A glutamate juts from a short helix of a Streptomyces DksA C4-type domain-containing protein, putting a negative charge right beside a patch of leucines. That protein is our target, and the binder is a 124-residue nanobody. Every structure and binding outcome here is computed rather than measured.

Target sequence: MNDLPPDLPRLTVLETYLDLQLRAVRRSIAELQHPPVSPAAEAWTLERIRTDPQRPLGRLHRSTCHLSSGPTLNRMEARLALREPGIEPCTGCLPEEGLRE

Starting nanobody: QVQLVESGGSLVQPGGSLRLSCAASGRTSSIKAVGWFRQAPGKEREFVAAISLKGSITNYADSAKGRFTLSRDNTKNTVYLQMNSLKPDDTAVYYCAAGDIGIAGSNEEFYDYWGQGTQVTVSS

Structure prediction before any mutation:
């Protein structure tokens, strides 16, 4: 059993309302996953994780990440870091979000 | 190891030009980026410009944009910094640095090898 009205007009109104509410929820989710970043606070860090002394390996973090360590990078440098072999993004702070490659 | 030798520093009048050279020798195959930094008397060393050797991607400090240009000579393992429209504020010891991460990065911690510096003086 459901509590839905049995007629098309009321079902259509309800559909419109739920669609608007779903859109609002999706916006809130997106804002929580991608909070606004102030231009002055846009920074990353590169944690060096050496498992082979002949080849550097590292993990990219947002500067605000609690696991953040190492030298700071600006946006352009962070994009380049993700292209460098052996550099991986931190799974906790998702630094690649907003870097677009 | 890697040895870096800067050259080209001299005394120049405001508005003048200089070209600095950074010649690398030794195990240069590990070098993936070269940067230029400078330190004026009584100031902290600051980033000037850097180049990623793989893609020849350049990064310039705001104070250098439009006036300084990086270039390289692959056959000589040499990076050049062409400095134009020099100002008294450009007076400093200029250092060449090299690192094994191919990021043209502005942070000194990216660079493992450093030259001894070359003096640039711009006098009014």
């Amino acid at each position: 059993m459901n509590d839905l009205p049995p007629d098309l007009p009321r079902l259509t109104v309800l559909e419109t309302y739920l669609d608007l509410q779903l859109r609002a929820v999706r916006r809130s989710i997106a804002e929580l996953q991608h909070p606004p970043v102030s231009p002055a606070a846009e920074a990353w860090t590169l944690e060096r994780i050496r498992t082979d002394p002949q080849r550097p390996l590292g993990r990219l973090h947002r500067s605000t990440c609690h696991l953040s360590s190492g030298p700071t990078l600006n946006r352009m440098e962070a994009r380049l870091a993700l292209r460098e072999p052996g550099i991986e993004p931190c799974t906790g702070c998702l630094p690649e979000e907003g870097l677009r490659e | 190891q890697v040895q870096l030798v800067e050259s080209g520093g001299s005394l120049v009048q405001p508005g003048g030009s200089l070209r600095l050279s950074c010649a690398a020798s030794g195990r240069t195959s590990s070098i993936k980026a070269v940067g230029w930094f400078r330190q004026a008397p009584g100031k902290e060393r600051e980033f000037v410009a850097a180049i990623s050797l793989k893609g020849s991607i350049t990064n310039y400090a705001d104070s250098a944009k439009g006036r300084f240009t990086l270039s390289r000579d692959n056959t000589k393992n040499t990076v050049y910094l062409q400095m134009n429209s020099l100002k008294p504020d450009d007076t400093a010891v200029y250092y060449c640095a090299a690192g094994d991460i191919g990021i043209a990065g502005s942070n000194e911690e990216f660079y493992d090898y450093w030259g001894q510096g070359t003096q640039v003086t711009v006098s009014s």

Numbering runs sequentially along each chain, without an antibody scheme. The glutamate is target E77, and binder N59 and S106 start out hydrogen-bonded to it. In the binder's CDR3 loop, I101, I103 and F110 rest against the target, while K32 in CDR1 pairs with target E84. Each trial mutates the baseline, the best design so far.

The first trial changes G to S at position 102 and S to G at position 106. The variant is predicted to be a worse binder than the baseline. Binder G102 had a backbone hydrogen bond to target E84, and S106 held target E77. No reliable pose emerges afterward, so losing the S106 hydroxyl and altering the loop's flexibility are both possible causes.

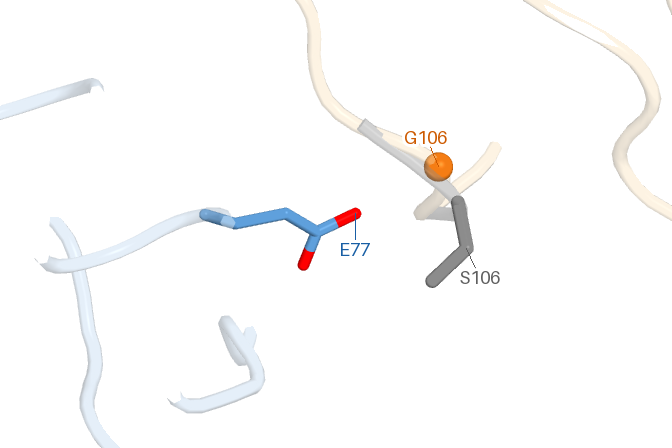
S to G at position 106 near target E77, with the old side chain gray, the new one orange and target residues blue. Throughout, dashed lines are the polar contacts of just the one model drawn; the description keeps to bonds found in a majority of the models.

Next come S to R at position 106 and E to D at position 109. This variant should bind about as well as the baseline, which stays. Binder R106 keeps a backbone hydrogen bond to target E77, and D109 still leans on target P71. The other bond to E77 goes, as do the links from binder 109 and D112 to target R48, suggesting these are dispensable here.

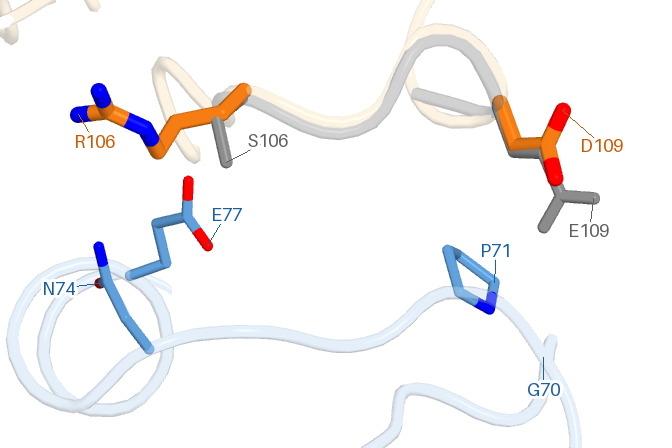
E to D at position 109 and S to R at position 106, with target G70, P71, N74 and E77.

For A to H at position 104 with F to Q at position 110, binding is expected to fall. Binder A104 only grazed target E77 and L80, whereas F110 lay against target L46, P71 and L73. The new pose is uncertain; either added bulk or the missing ring could be responsible.

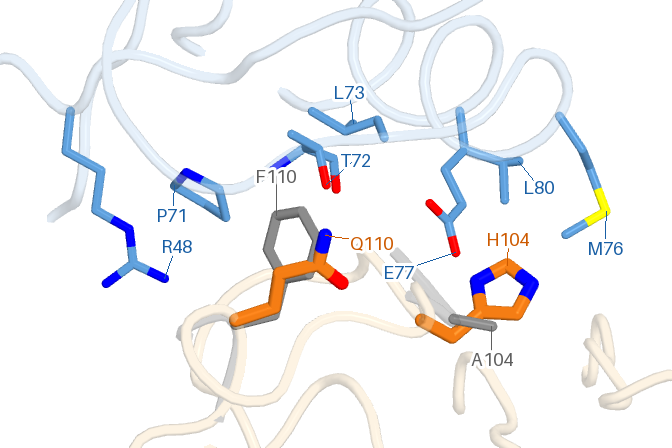
F to Q at position 110 and A to H at position 104, overlaid on the earlier pose near target P71, L73, E77 and L80.

The fourth trial changes K to W at position 32. The prediction is a better binder, and it becomes the baseline. The salt bridge to target E84 gives way to a broad ring lying against target Q54 and P56. CDR2 gains contacts too: binder S52 and the G55 backbone hydrogen-bond to E84, and binder K54 meets target P85. Tryptophan plausibly adds packing while freeing E84 for new partners.

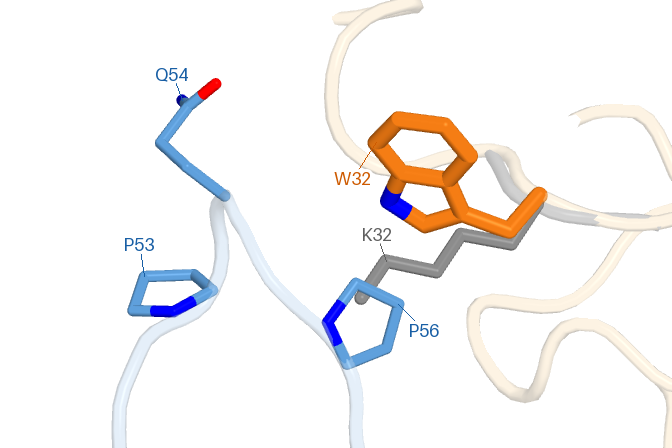
K to W at position 32 near target P53, Q54 and P56, with the old binder overlaid on the new pose.

With S to V at position 52 and F to Q at position 110, the nanobody should bind far less tightly than the baseline. It cannot be placed confidently, but valine lacks the hydroxyl that served target E84, and polar glutamine seems a poor match for target L46, P71 and L73.

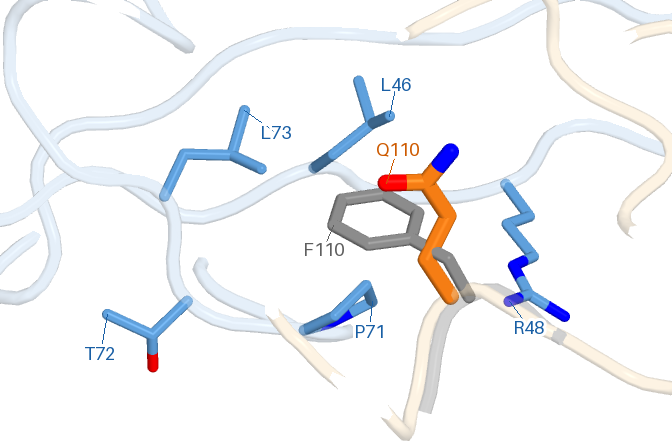
F to Q at position 110, with target L46, R48, P71, T72 and L73.

For I to M at position 103 with N to D at position 107, predicted binding rises, and both mutations carry forward. Binder I103 touched target L46, A81, E84 and I87; methionine keeps L46 and A81 and trades the others for L73, E77 and L80. Binder D107 retains target P71 and the T72 backbone but drops the other bond to T72, and binder D112 loses target R48. Flexible methionine may fit the leucine patch better, though this trial cannot separate the mutations.

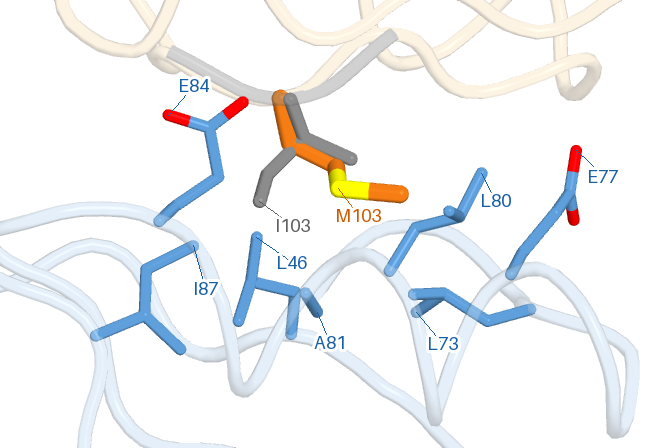
I to M at position 103, among target L46, L73, E77, L80, A81, E84 and I87.

The seventh trial pairs S to N at position 29 with D to N at position 100. The modelled variant is about as good a binder as the baseline and is not kept. Binder 29, previously without a steady partner, brushes target P53 and Q54. Binder 100 exchanges its salt bridge with target R48 for a hydrogen bond to the target P53 backbone, while binder D112 regains R48, perhaps compensating.

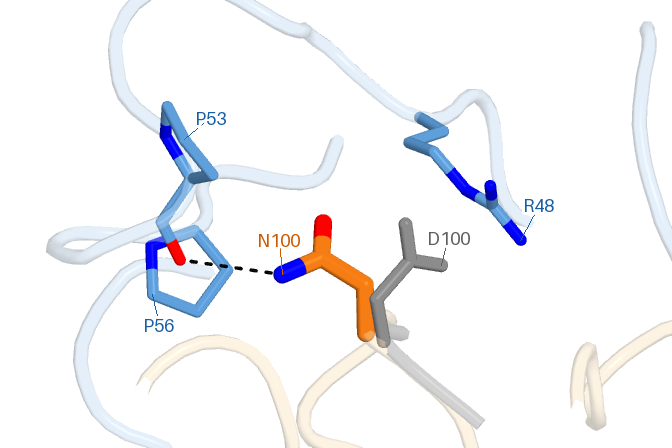
D to N at position 100, with target R48, P53 and P56.

Changing T to Y at position 58 and G to R at position 105 should weaken binding greatly. Binder T58 only skimmed target L80, as G105 did target E77. With no dependable new pose, crowding by either larger side chain is only a guess.

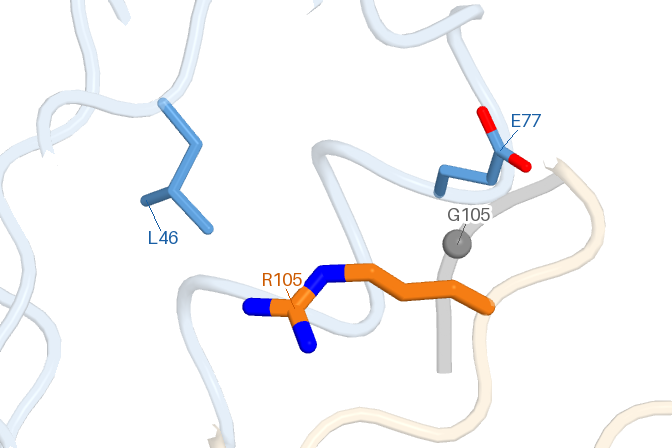
G to R at position 105, with target L46 and E77.

For E to P at position 109, binding is expected to hold, and the baseline stays. Proline rests on target P71 just as glutamate did, so the charge seems unnecessary. Binder D107 adds packing against target T72 and binder D112 pairs with target R48, without clear benefit.

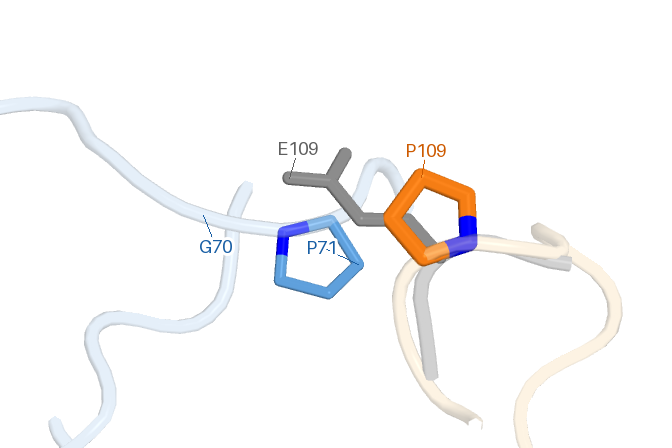
E to P at position 109, beside target G70 and P71.

The tenth trial makes S to A at position 52 and F to Y at position 110. The result is predicted to be a far worse binder, with no trustworthy pose. Alanine removes the hydroxyl that bonded to target E84, while tyrosine adds one to a ring that sat against target L46, P71 and L73. Either could be costly.

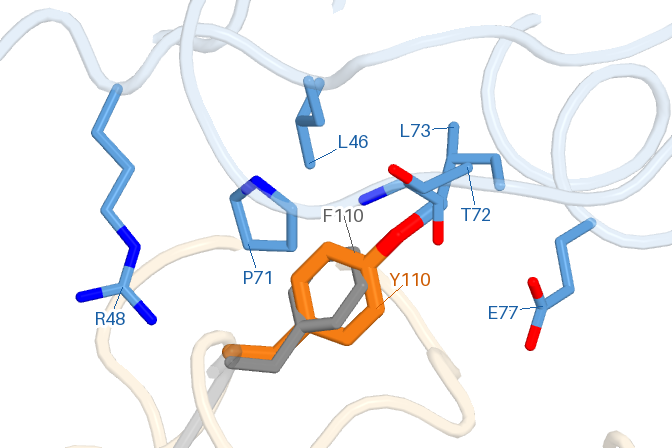
F to Y at position 110, with target L46, P71, L73 and E77.

With D to N at position 107 and E to G at position 109, the variant should bind about as well as the baseline, which is retained. Binder N107 still meets target P71 and hydrogen-bonds to target T72, while G109 nearly lets go of P71. This hints that M103 drove the earlier gain, although the accompanying glycine clouds the comparison.

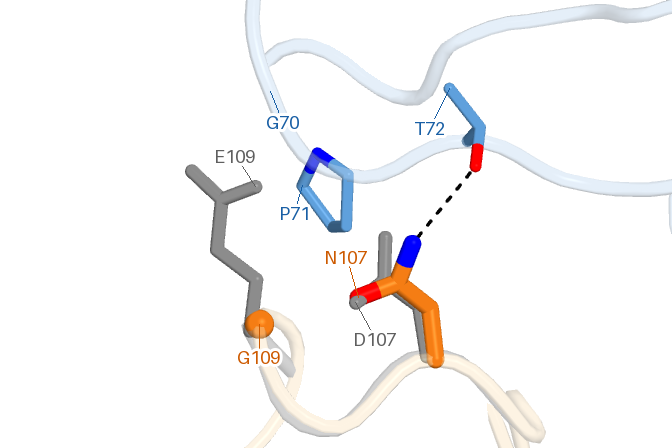
D to N at position 107 and E to G at position 109, with target G70, P71 and T72.

For G to N at position 105 alone, computed binding falls sharply, and the pose becomes unreliable. Glycine's faint contact with target E77 does not explain this. The loop probably needs either the space glycine leaves or the unusual backbone angles it allows.

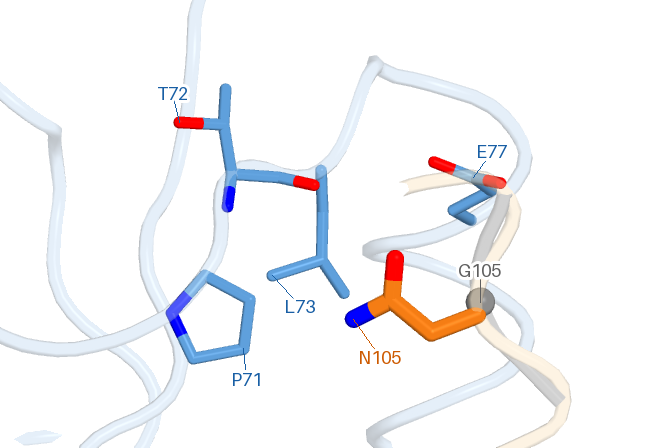
G to N at position 105, overlaid on the earlier pose near target P71, T72, L73 and E77.

The next trial combines D to R at position 100 with M to I at position 103. This is predicted to be a far worse binder, and its placement is unresolved. Binder D100 paired with target R48, and M103 covered the leucine patch. Since earlier baselines accommodated isoleucine, repulsion between the arginines is the likelier cause.

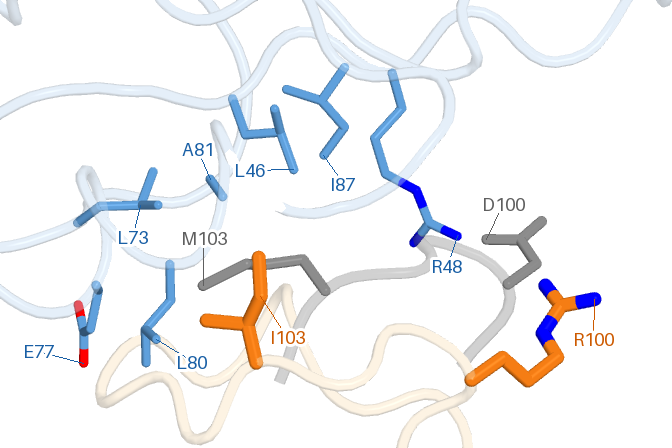
M to I at position 103 and D to R at position 100, with target L46, R48, L73 and L80.

On its own, F to E at position 110 should make the nanobody bind far less tightly. No convincing pose remains once a charge replaces the ring covering target L46, P71 and L73. Stripping water from a carboxylate to set it against nonpolar groups is expensive, which likely explains the loss.

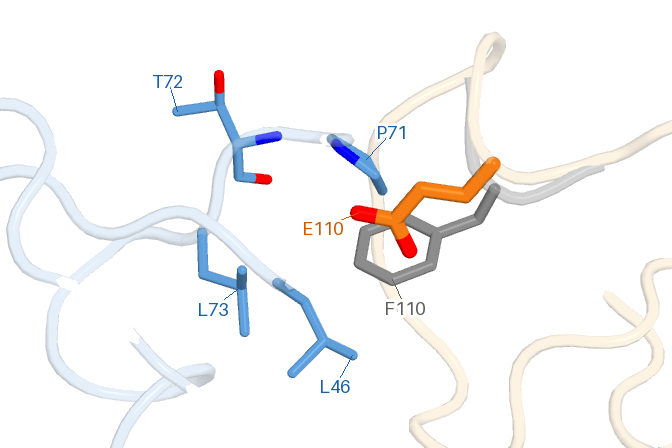
F to E at position 110, overlaid on the earlier pose near target L46, P71, T72 and L73.

For S to G at position 52 with F to L at position 110, binding is expected to fall. Binder G52 hardly reaches target E84, and binder K54 and G55 lose their contacts with target P85 and E84. Binder L110 keeps target P71 but leaves target L46 and L73, and binder I101 slips off P71. New contacts, including backbone bonds from binder 109 and 110 to target R48, apparently cannot make up the difference.

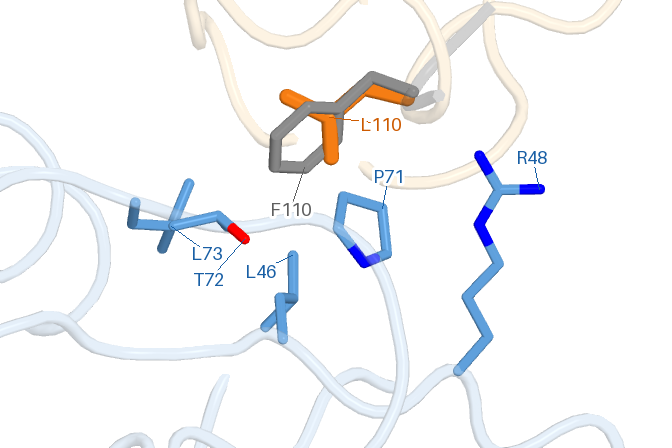
F to L at position 110, with target L46, R48, P71, T72 and L73.

The sixteenth trial changes S to R at position 29 and I to M at position 101. The variant is predicted to be a better binder, and both mutations are kept. Binder R29 grazes target P53 and Q54, where serine had no steady contact, and M101 touches target L46, R48 and P71 as isoleucine did. Elsewhere, binder M103 reaches target I87 and binder D112 recovers target R48. CDR3 may be settling more snugly, but neither mutation can take sole credit.

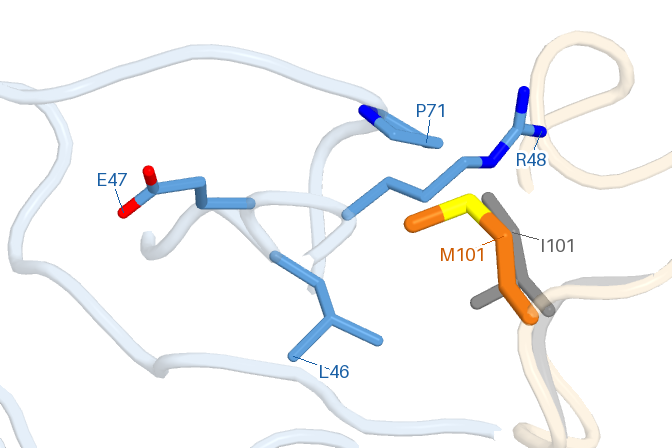
I to M at position 101, with target L46, E47, R48 and P71.

The variant from the sixteenth trial is the best overall, predicted to bind far better than the start, with moderate confidence in its modelled interface. It carries R29, W32, M101, M103 and D107.

Final sequence: QVQLVESGGSLVQPGGSLRLSCAASGRTRSIWAVGWFRQAPGKEREFVAAISLKGSITNYADSAKGRFTLSRDNTKNTVYLQMNSLKPDDTAVYYCAAGDMGMAGSDEEFYDYWGQGTQVTVSS

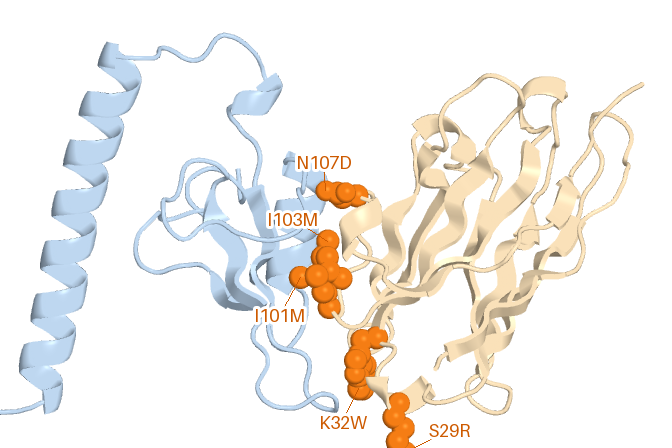
The whole final complex, with the target pale blue, the binder pale orange and side chains that differ from the start as orange spheres.

So what does this target want? The predictions favor a hydrophobic core over target L46, P71, L73 and L80, supplied by binder F110 and flexible nonpolar side chains at 101 and 103, both methionine in the best design. They also favor tryptophan at binder 32 against target Q54 and P56. Around that packing sit polar partners: binder S52 for target E84, binder N59 and S106 for target E77, and an aspartate at binder 100 or 112 for target R48.

Binder 109 looks forgiving, and 107 seems to accept N or D. The predictions argue for keeping glycine at 105, and against an acid at 110 or, less certainly, a positive charge at 100. Every variant that replaces S52 or F110 fares worse, although S52 never changes without F110, so the safer choice is to keep both the hydroxyl and the ring.